Recognition of an AlpA family transcriptional regulator by an antibody Fv

The surface this antibody covers is largely helical, with leucine and tryptophan side chains lying beside a short glycine-containing loop and a charged stretch near the C-terminus. It belongs to an AlpA family transcriptional regulator from Enterobacterales. All structures and binding effects described here are computed rather than measured.

Target sequence: MVTSNQPPAQDYPTLEDSIMTKNISLLDNQLVDMRFITKLTGLTDKWFYKLIKDELFPKPIKLGRSSRWKKSEVELWLQQRIADSRGH

Starting Fv: VH: QVQLVQSGAEVKKPGSSVKVSCKASGGSIRHWLLHWVRQAPGQGLEWMGFILVKFGAADYNQRFKGRVTITADESTSTAYMELSSLRSEDTAVYYCARLIHILHPLSEDDYWGQGTLVTVSS VL: DIVMTQTPLSLSVTPGQPASISCRSSQSLLHILGYTMLHWYLQKPGQSPQLLIYFASKRASGVPDRFSGSGSGTDFTLKISRVEAEDVGVYYCMQALTSPLTFGQGTKLEIK

Predicted starting complex, target first:
Amino acid sequence: MVTSNQPPAQDYPTLEDSIMTKNISLLDNQLVDMRFITKLTGLTDKWFYKLIKDELFPKPIKLGRSSRWKKSEVELWLQQRIADSRGH
Amino acid sequence: QVQLVQSGAEVKKPGSSVKVSCKASGGSIRHWLLHWVRQAPGQGLEWMGFILVKFGAADYNQRFKGRVTITADESTSTAYMELSSLRSEDTAVYYCARLIHILHPLSEDDYWGQGTLVTVSS
Amino acid sequence: DIVMTQTPLSLSVTPGQPASISCRSSQSLLHILGYTMLHWYLQKPGQSPQLLIYFASKRASGVPDRFSGSGSGTDFTLKISRVEAEDVGVYYCMQALTSPLTFGQGTKLEIK
């Protein structure tokens, strides 16, 4: 009998569990702007522009003078950061 | 298990700089979002900024007007906060912390260093 | 910047009696994924802050069940059902929704 080292939490999911277990629809092709990214992550636009310049964040899609990102790519980026922070 | 151990207390003159170190034991800090928070004597907590170590990417509370530089050395598991152009009002205890956040969403992800007293006196 | 306002700034409590601390934010702390980005810390005398409550209502590991958090949107409450001597210190609320992260002014809890 395999015993769990972590008893199930009564009030889960945590923020991480919600992101990791949600079925993100890649067919949703929804585009988002920098405001969505900063609200999703709690990090600043200046910080993300640095990451974009260093090729550490998904490349923007240019719609005229505007920049957009696929929502699925932004959410996968965030999932990867959370997974990495937990040693995955 | 993880501990954040900070450098010792410092006494500084106005106009100089201080660099406080924060060493993590028990693992790599590569993927951490590490924060710095200060507390003046008898006062509350004030957030200074953070670094995501993997990216070498830091961001700062604008009230410090570019006097703060946060860096990290992944190979030694050590982060640094440098505060320049010191004034008497910069006298405070300076904490490094891994705060609960989107990137660190579990309560076990919250760690604080023991604090470093920096005294700025003429 | 999100302003965090705590009341009261100081309270004195007879051991065994309840205590309640209010925190109000200048804007909603509701994250787009549905979590409330409000955390409570205790700083005991001479120590670093320690996490008590996260996401407004979840107790951190090792925190006694006499501590509870509630609230949503902009109004939050930390309750201690029976104050003990070890509970003395300064209590802070903090928002983690947006940078810069901001703390309330702190509430000093003393034993009568």

Numbering runs sequentially along each chain, and residues marked heavy-chain or light-chain belong to the binder. Each variant is built on and compared with the running best, initially the starting Fv.

1. Heavy-chain Leu52Asn + light-chain Tyr35Ala ranks far worse. Heavy-chain Leu52 rests against target Trp47, while light-chain Tyr35 hydrogen-bonds to the backbone of target Pro13 and Thr14 and lies against Thr14, Leu15 and Ser18. The variant has no reliable pose. Both swaps remove nonpolar surface, a plausible cause, but their effects cannot be separated.

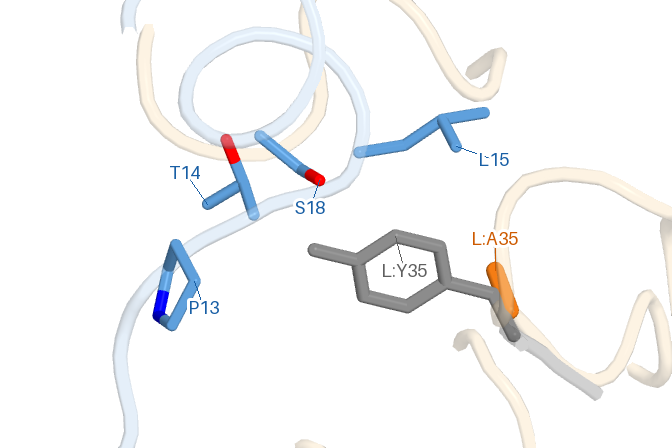
Light-chain Tyr35Ala laid onto the earlier pose, with the old side chain gray, the new one orange and target Pro13, Thr14, Leu15 and Ser18 blue. Here and below, any dashes link polar atoms that lie close in one sampled model; the text goes by what most predictions agree on, which may be fewer bonds.

2. Heavy-chain Leu106Asp brings a large predicted loss. The leucine, in CDR-H3, lies along target Arg86. An aspartate might seem a natural partner for arginine, yet the variant cannot be placed with confidence. This suggests that nonpolar contact matters more here than an opposite charge, which is costly to strip of water.

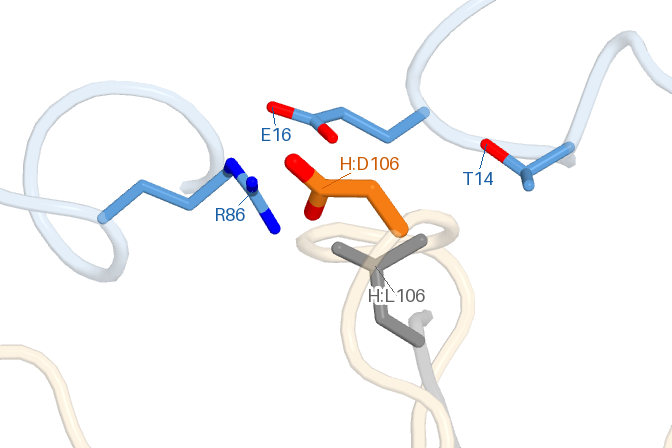
Heavy-chain Leu106Asp laid onto the earlier pose, with target Thr14, Glu16 and Arg86.

3. Heavy-chain Phe55Ile + light-chain Leu33Ala underperforms in silico. The phenylalanine sits among target Trp47, Leu51, Leu56, Trp77 and Arg81, and the leucine meets target Ile19 and Leu40. The new contacts are uncertain. Both replacements are nonpolar but smaller, so either may leave its patch incompletely covered.

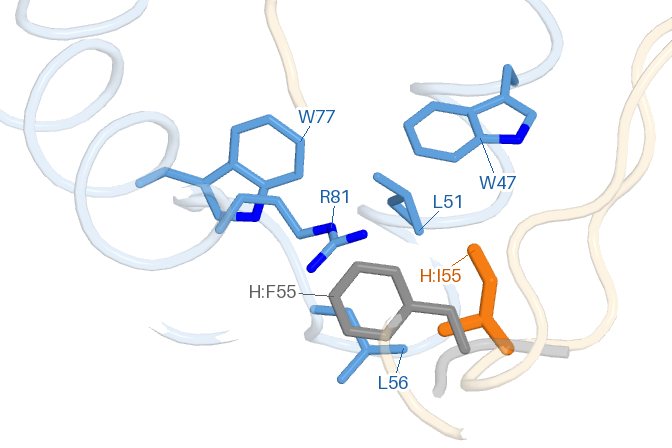
Heavy-chain Phe55Ile among target Trp47, Leu51, Leu56, Trp77 and Arg81.

4. With light-chain Ser99Met, predicted binding is greatly improved, and the variant becomes the running best. The CDR-L3 serine hydrogen-bonds to the backbone of target Gly42 through both its main chain and its hydroxyl. Methionine keeps the main-chain bond and reaches across target Leu43 and Thr44, apparently a better use of this loop. Elsewhere, heavy-chain Leu103 gains target Leu43 and Leu78, and heavy-chain His104 gains Ser85. Heavy-chain Ile102 withdraws from target Leu15 and Leu78, and light-chain Tyr35 from Leu15.

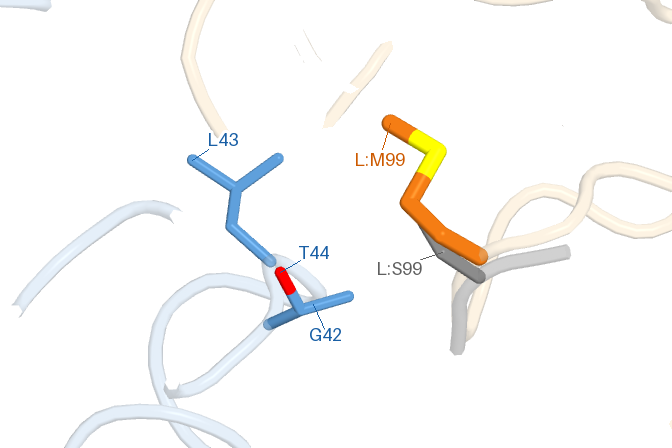
Light-chain Ser99Met beside target Gly42, Leu43 and Thr44.

5. Heavy-chain Phe50Leu + Phe55Leu is expected to hurt badly. In the running best, the first ring covers target Leu43 and Trp47, and the second meets target Leu51, Leu56, Trp77 and Arg81. No dependable arrangement emerges with the leucines. Hydrophobicity alone seems insufficient, perhaps because at least one site favors a broad, flat side chain over a branched one.

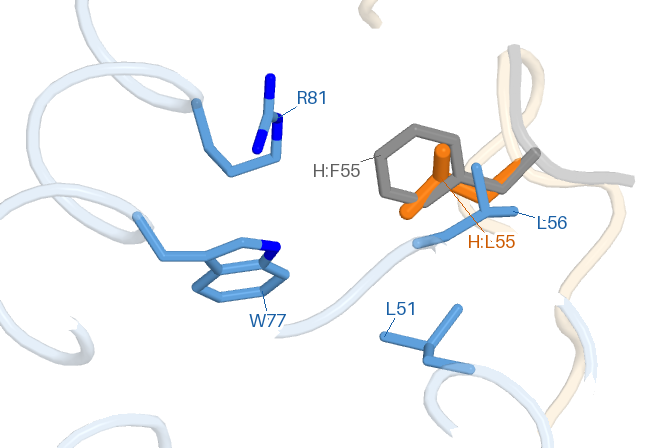
Heavy-chain Phe55Leu with target Leu51, Leu56, Trp77 and Arg81.

6. Light-chain Ile32Trp + Leu97His ranks far below the running best. The isoleucine fits against target Phe36 and Leu40, whereas the leucine only grazes target Gly42. The variant's pose is unresolved. An indole may be too bulky for the isoleucine's place, although the histidine could also disturb CDR-L3.

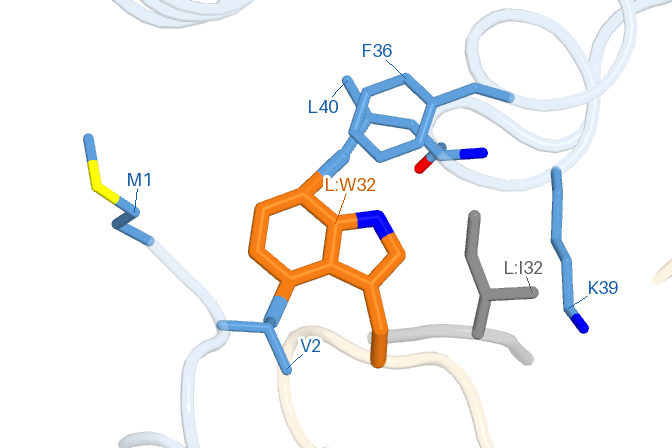
Light-chain Ile32Trp near target Phe36, Lys39 and Leu40.

7. Heavy-chain Phe55Gln + light-chain His31Tyr sharply reduces predicted binding. Glutamine puts a polar amide where the phenylalanine occupies a mostly nonpolar patch. The histidine leans on target Leu40 and hydrogen-bonds to the backbone of Lys39 and Leu40, a geometry the longer tyrosine is unlikely to reproduce. Without a trustworthy pose, either explanation remains possible.

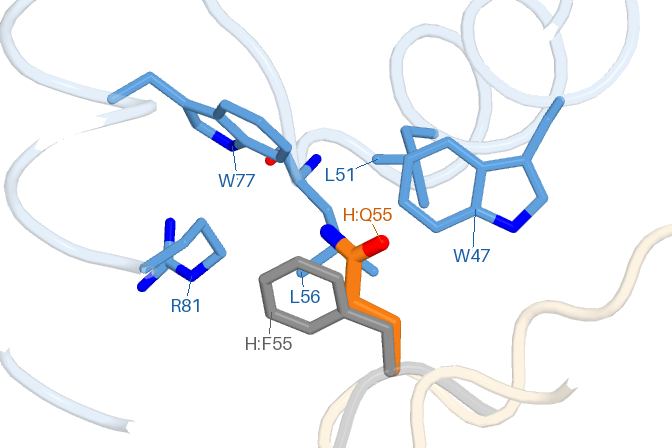
Heavy-chain Phe55Gln overlaid on the earlier pose, with target Trp47, Leu51, Leu56, Trp77 and Arg81.

8. Heavy-chain Leu103Arg + light-chain Tyr35Val underperforms by a wide margin in silico. The leucine contacts target Leu43, Leu78 and Arg81, and its backbone hydrogen-bonds to Ser85. The tyrosine now only brushes target Leu15. Suspicion therefore falls on the long, positive arginine beside the target's leucines and Arg81, but the swap is not isolated and its placement is uncertain.

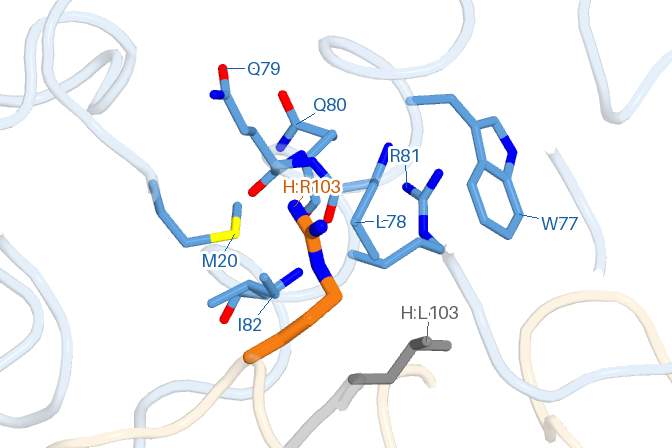
Heavy-chain Leu103Arg overlaid on the earlier pose, with target Met20 and Trp77 through Ile82.

9. Heavy-chain Phe55Tyr + light-chain Lys58Trp gives a predicted loss. The tyrosine stays against target Leu56 and Arg81 and hydrogen-bonds to the latter, but gives up Leu51 and Trp77. The tryptophan reaches target Tyr12, where lysine has no lasting contact. As the pose shifts, other contacts form, including heavy-chain Asp59 with target Lys46, while heavy-chain Leu103 loses target Leu43 and Leu78. The additions apparently fail to repay the lost nonpolar contact.

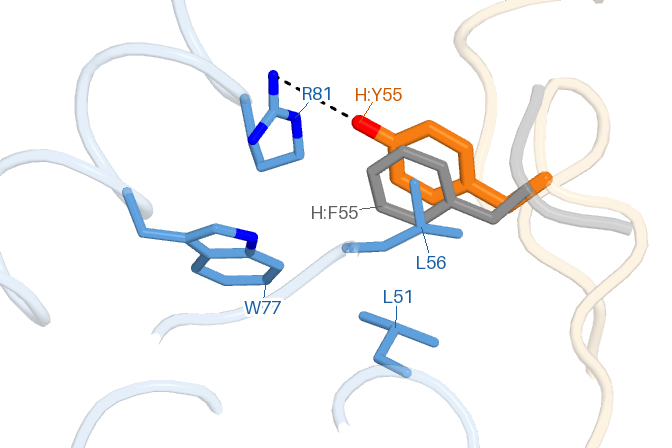
Heavy-chain Phe55Tyr beside target Leu51, Leu56, Trp77 and Arg81.

10. Heavy-chain Lys54Tyr + light-chain His31Trp ranks much worse. The lysine forms a salt bridge with target Asp84, though it also lies near the like charge of target Arg81. Tyrosine removes attraction and repulsion together, while tryptophan may be too large to preserve the histidine's bonds to the target backbone at Lys39 and Leu40. There is no settled pose to distinguish these possibilities.

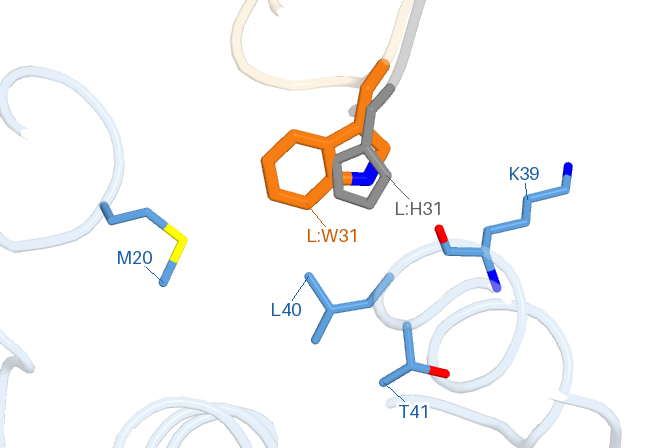
Light-chain His31Trp laid onto the earlier pose, with target Met20, Lys39, Leu40 and Thr41.

11. For heavy-chain Leu52Ser + Leu106Ile, predicted binding is greatly reduced. The leucines contact target Trp47 and Arg86, respectively, and their replacements cannot be located reliably. As in variant 1, a polar residue at heavy-chain position 52 accompanies a large loss, consistent with a need to cover the target's indole. The altered branching at position 106 may also contribute.

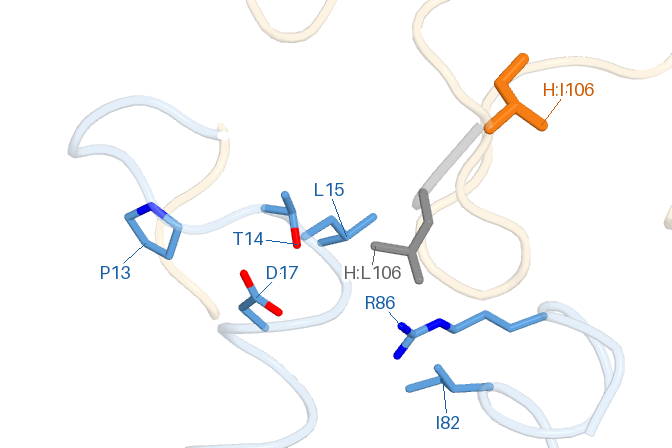
Heavy-chain Leu106Ile near target Thr14, Leu15, Ile82 and Arg86.

12. Light-chain Met99Tyr is expected to hurt severely. Methionine lies over target Leu43 and Thr44 while its backbone bonds to Gly42, and tyrosine yields no convincing pose. Together with the serine comparison, this suggests a site suited to a flexible nonpolar chain, with serine too short and a rigid aromatic ring too bulky.

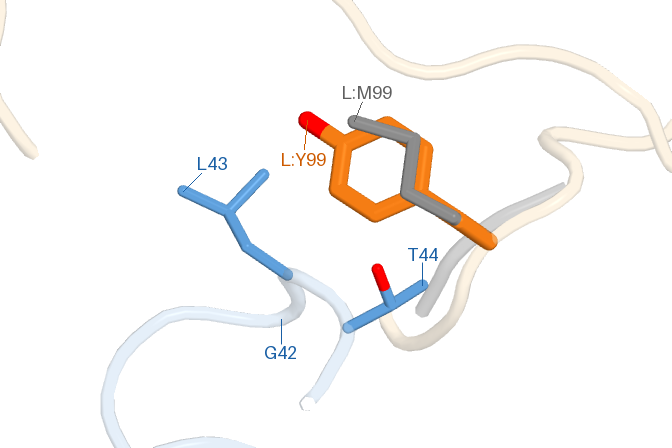
Light-chain Met99Tyr overlaid on the earlier pose, with target Gly42, Leu43 and Thr44.

13. Heavy-chain Leu103Thr + light-chain Thr98Glu outperforms the running best in silico, and both swaps are carried forward. The new threonine only skims target Leu43, Leu78, Arg81, Ser85 and their neighbors, where leucine makes firmer contact. The glutamate, like its predecessor, scarcely reaches target Gly42. The pose shifts, bringing heavy-chain Phe55 against target Trp47 and heavy-chain Asp59 against Thr44, while light-chain Met99 loses its backbone bond to target Gly42. The local contacts do not explain the gain, which may come from this reseating.

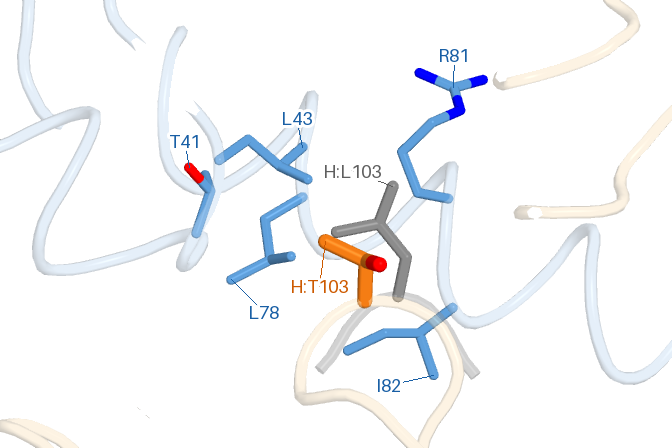
Heavy-chain Leu103Thr among target Thr41, Leu43, Leu78, Arg81 and Ile82.

14. Heavy-chain Phe50Gly ranks worse. The ring covers target Leu43 and Trp47, whereas glycine makes only glancing contact with the latter. Heavy-chain Leu33 and light-chain Met99 now meet target Trp47, but heavy-chain Phe55 leaves it, and the methionine loses target Leu43. The neighbors seem to compensate only partly for the missing ring.

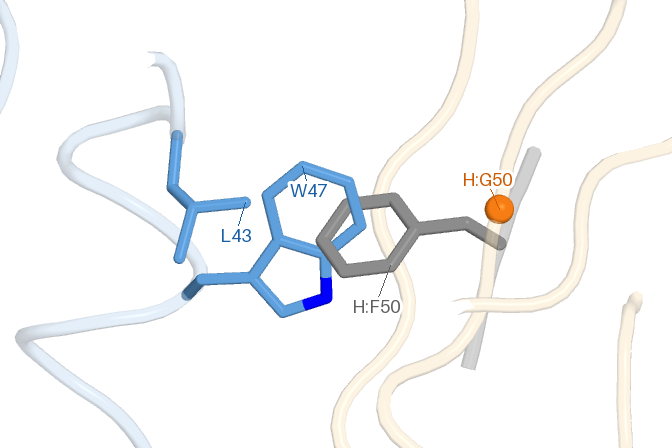
Heavy-chain Phe50Gly beside target Leu43 and Trp47.

15. Heavy-chain Phe50Gly + Pro105Ile delivers a predicted gain, and the pair enters the running best. Glycine again forfeits the ring's contacts, and isoleucine meets target Ile82 as proline does. This time the pose shifts: heavy-chain Leu33 and the heavy-chain framework residue Trp47 close on target Trp47, replacing contacts from heavy-chain Phe55 and Ala57. Heavy-chain Ile102 regains target Leu78, while light-chain Met99 loses Leu43. Since the glycine alone ranks worse, Pro105Ile makes the difference in this background, perhaps by freeing the CDR-H3 backbone. Whether it would help with Phe50 retained is untested.

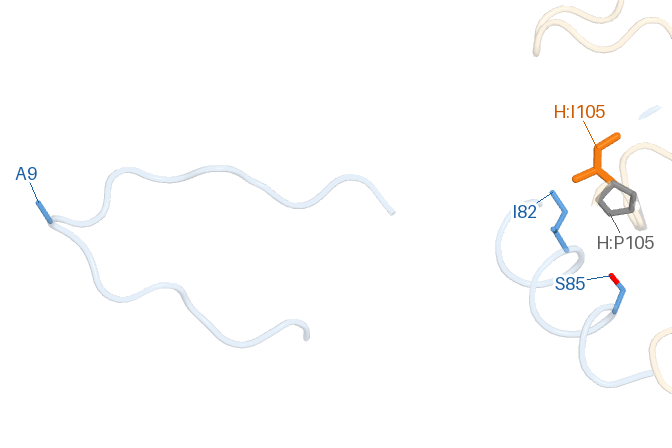
Heavy-chain Pro105Ile with target Ala9, Ile82 and Ser85.

16. Heavy-chain Trp47Met + Lys54Thr reduces predicted binding. The framework tryptophan rests on target Trp47 and the lysine pairs with target Asp84, but neither replacement holds a steady contact. Any relief of repulsion from target Arg81 appears too small to offset the loss of the aromatic contact, the salt bridge or both.

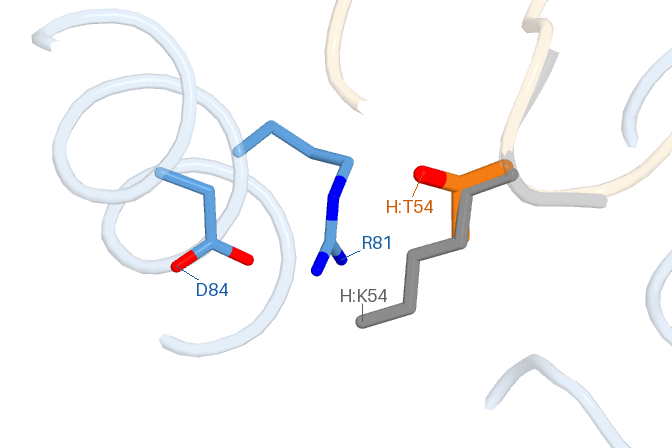
Heavy-chain Lys54Thr near target Arg81 and Asp84.

The best design overall is variant 15, carrying heavy-chain Phe50Gly + Leu103Thr + Pro105Ile and light-chain Thr98Glu + Ser99Met. It ranks far better than the starting Fv, and its interface is predicted with confidence.

Final Fv: VH: QVQLVQSGAEVKKPGSSVKVSCKASGGSIRHWLLHWVRQAPGQGLEWMGGILVKFGAADYNQRFKGRVTITADESTSTAYMELSSLRSEDTAVYYCARLIHITHILSEDDYWGQGTLVTVSS VL: DIVMTQTPLSLSVTPGQPASISCRSSQSLLHILGYTMLHWYLQKPGQSPQLLIYFASKRASGVPDRFSGSGSGTDFTLKISRVEAEDVGVYYCMQALEMPLTFGQGTKLEIK

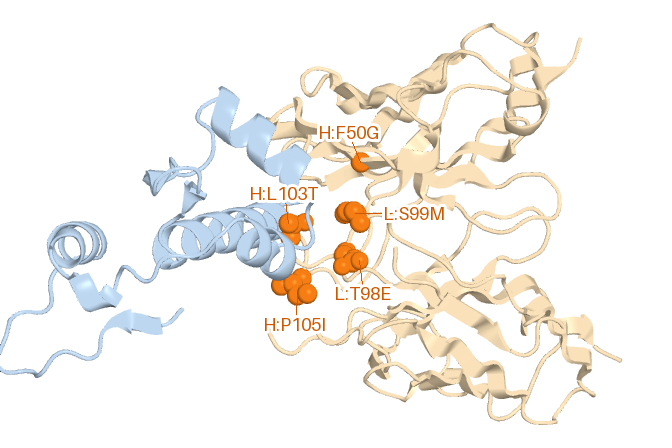
The whole final complex, with the target pale blue, the binder pale orange and the side chains that differ from the start as orange spheres.

The predictions favor a binder that surrounds target Trp47 with nonpolar side chains, here heavy-chain Leu33, Trp47 and Leu52. They favor phenylalanine at heavy-chain position 55 for the patch of target Leu51, Leu56, Trp77 and Arg81, although its replacements all come with another swap. The clearest single preference is methionine at light-chain position 99, which ends up against target Thr44 and Trp47. Along the target's C-terminal helix, aliphatic heavy-chain Ile102, Ile105 and Leu106 cover target Leu78, Ile82 and Arg86. Light-chain Ile32 and Leu33 do the same for target Phe36 and Leu40.

The favored polar contacts join heavy-chain Lys54 to target Asp84 and heavy-chain Asp59 to target Thr44. Light-chain His31 bonds to the target backbone at Lys39 and Leu40, and heavy-chain His101 does so at Gly42.

The predictions disfavor aspartate at heavy-chain position 106 and tyrosine at light-chain position 99. Paired swaps also caution against polar residues at heavy-chain 52, arginine at heavy-chain 103 and larger rings at light-chain 31 and 32. Smaller side chains are favored conditionally: heavy-chain Thr103 is seen only alongside light-chain Glu98, and heavy-chain Gly50 ranks better only with Ile105 on the same chain.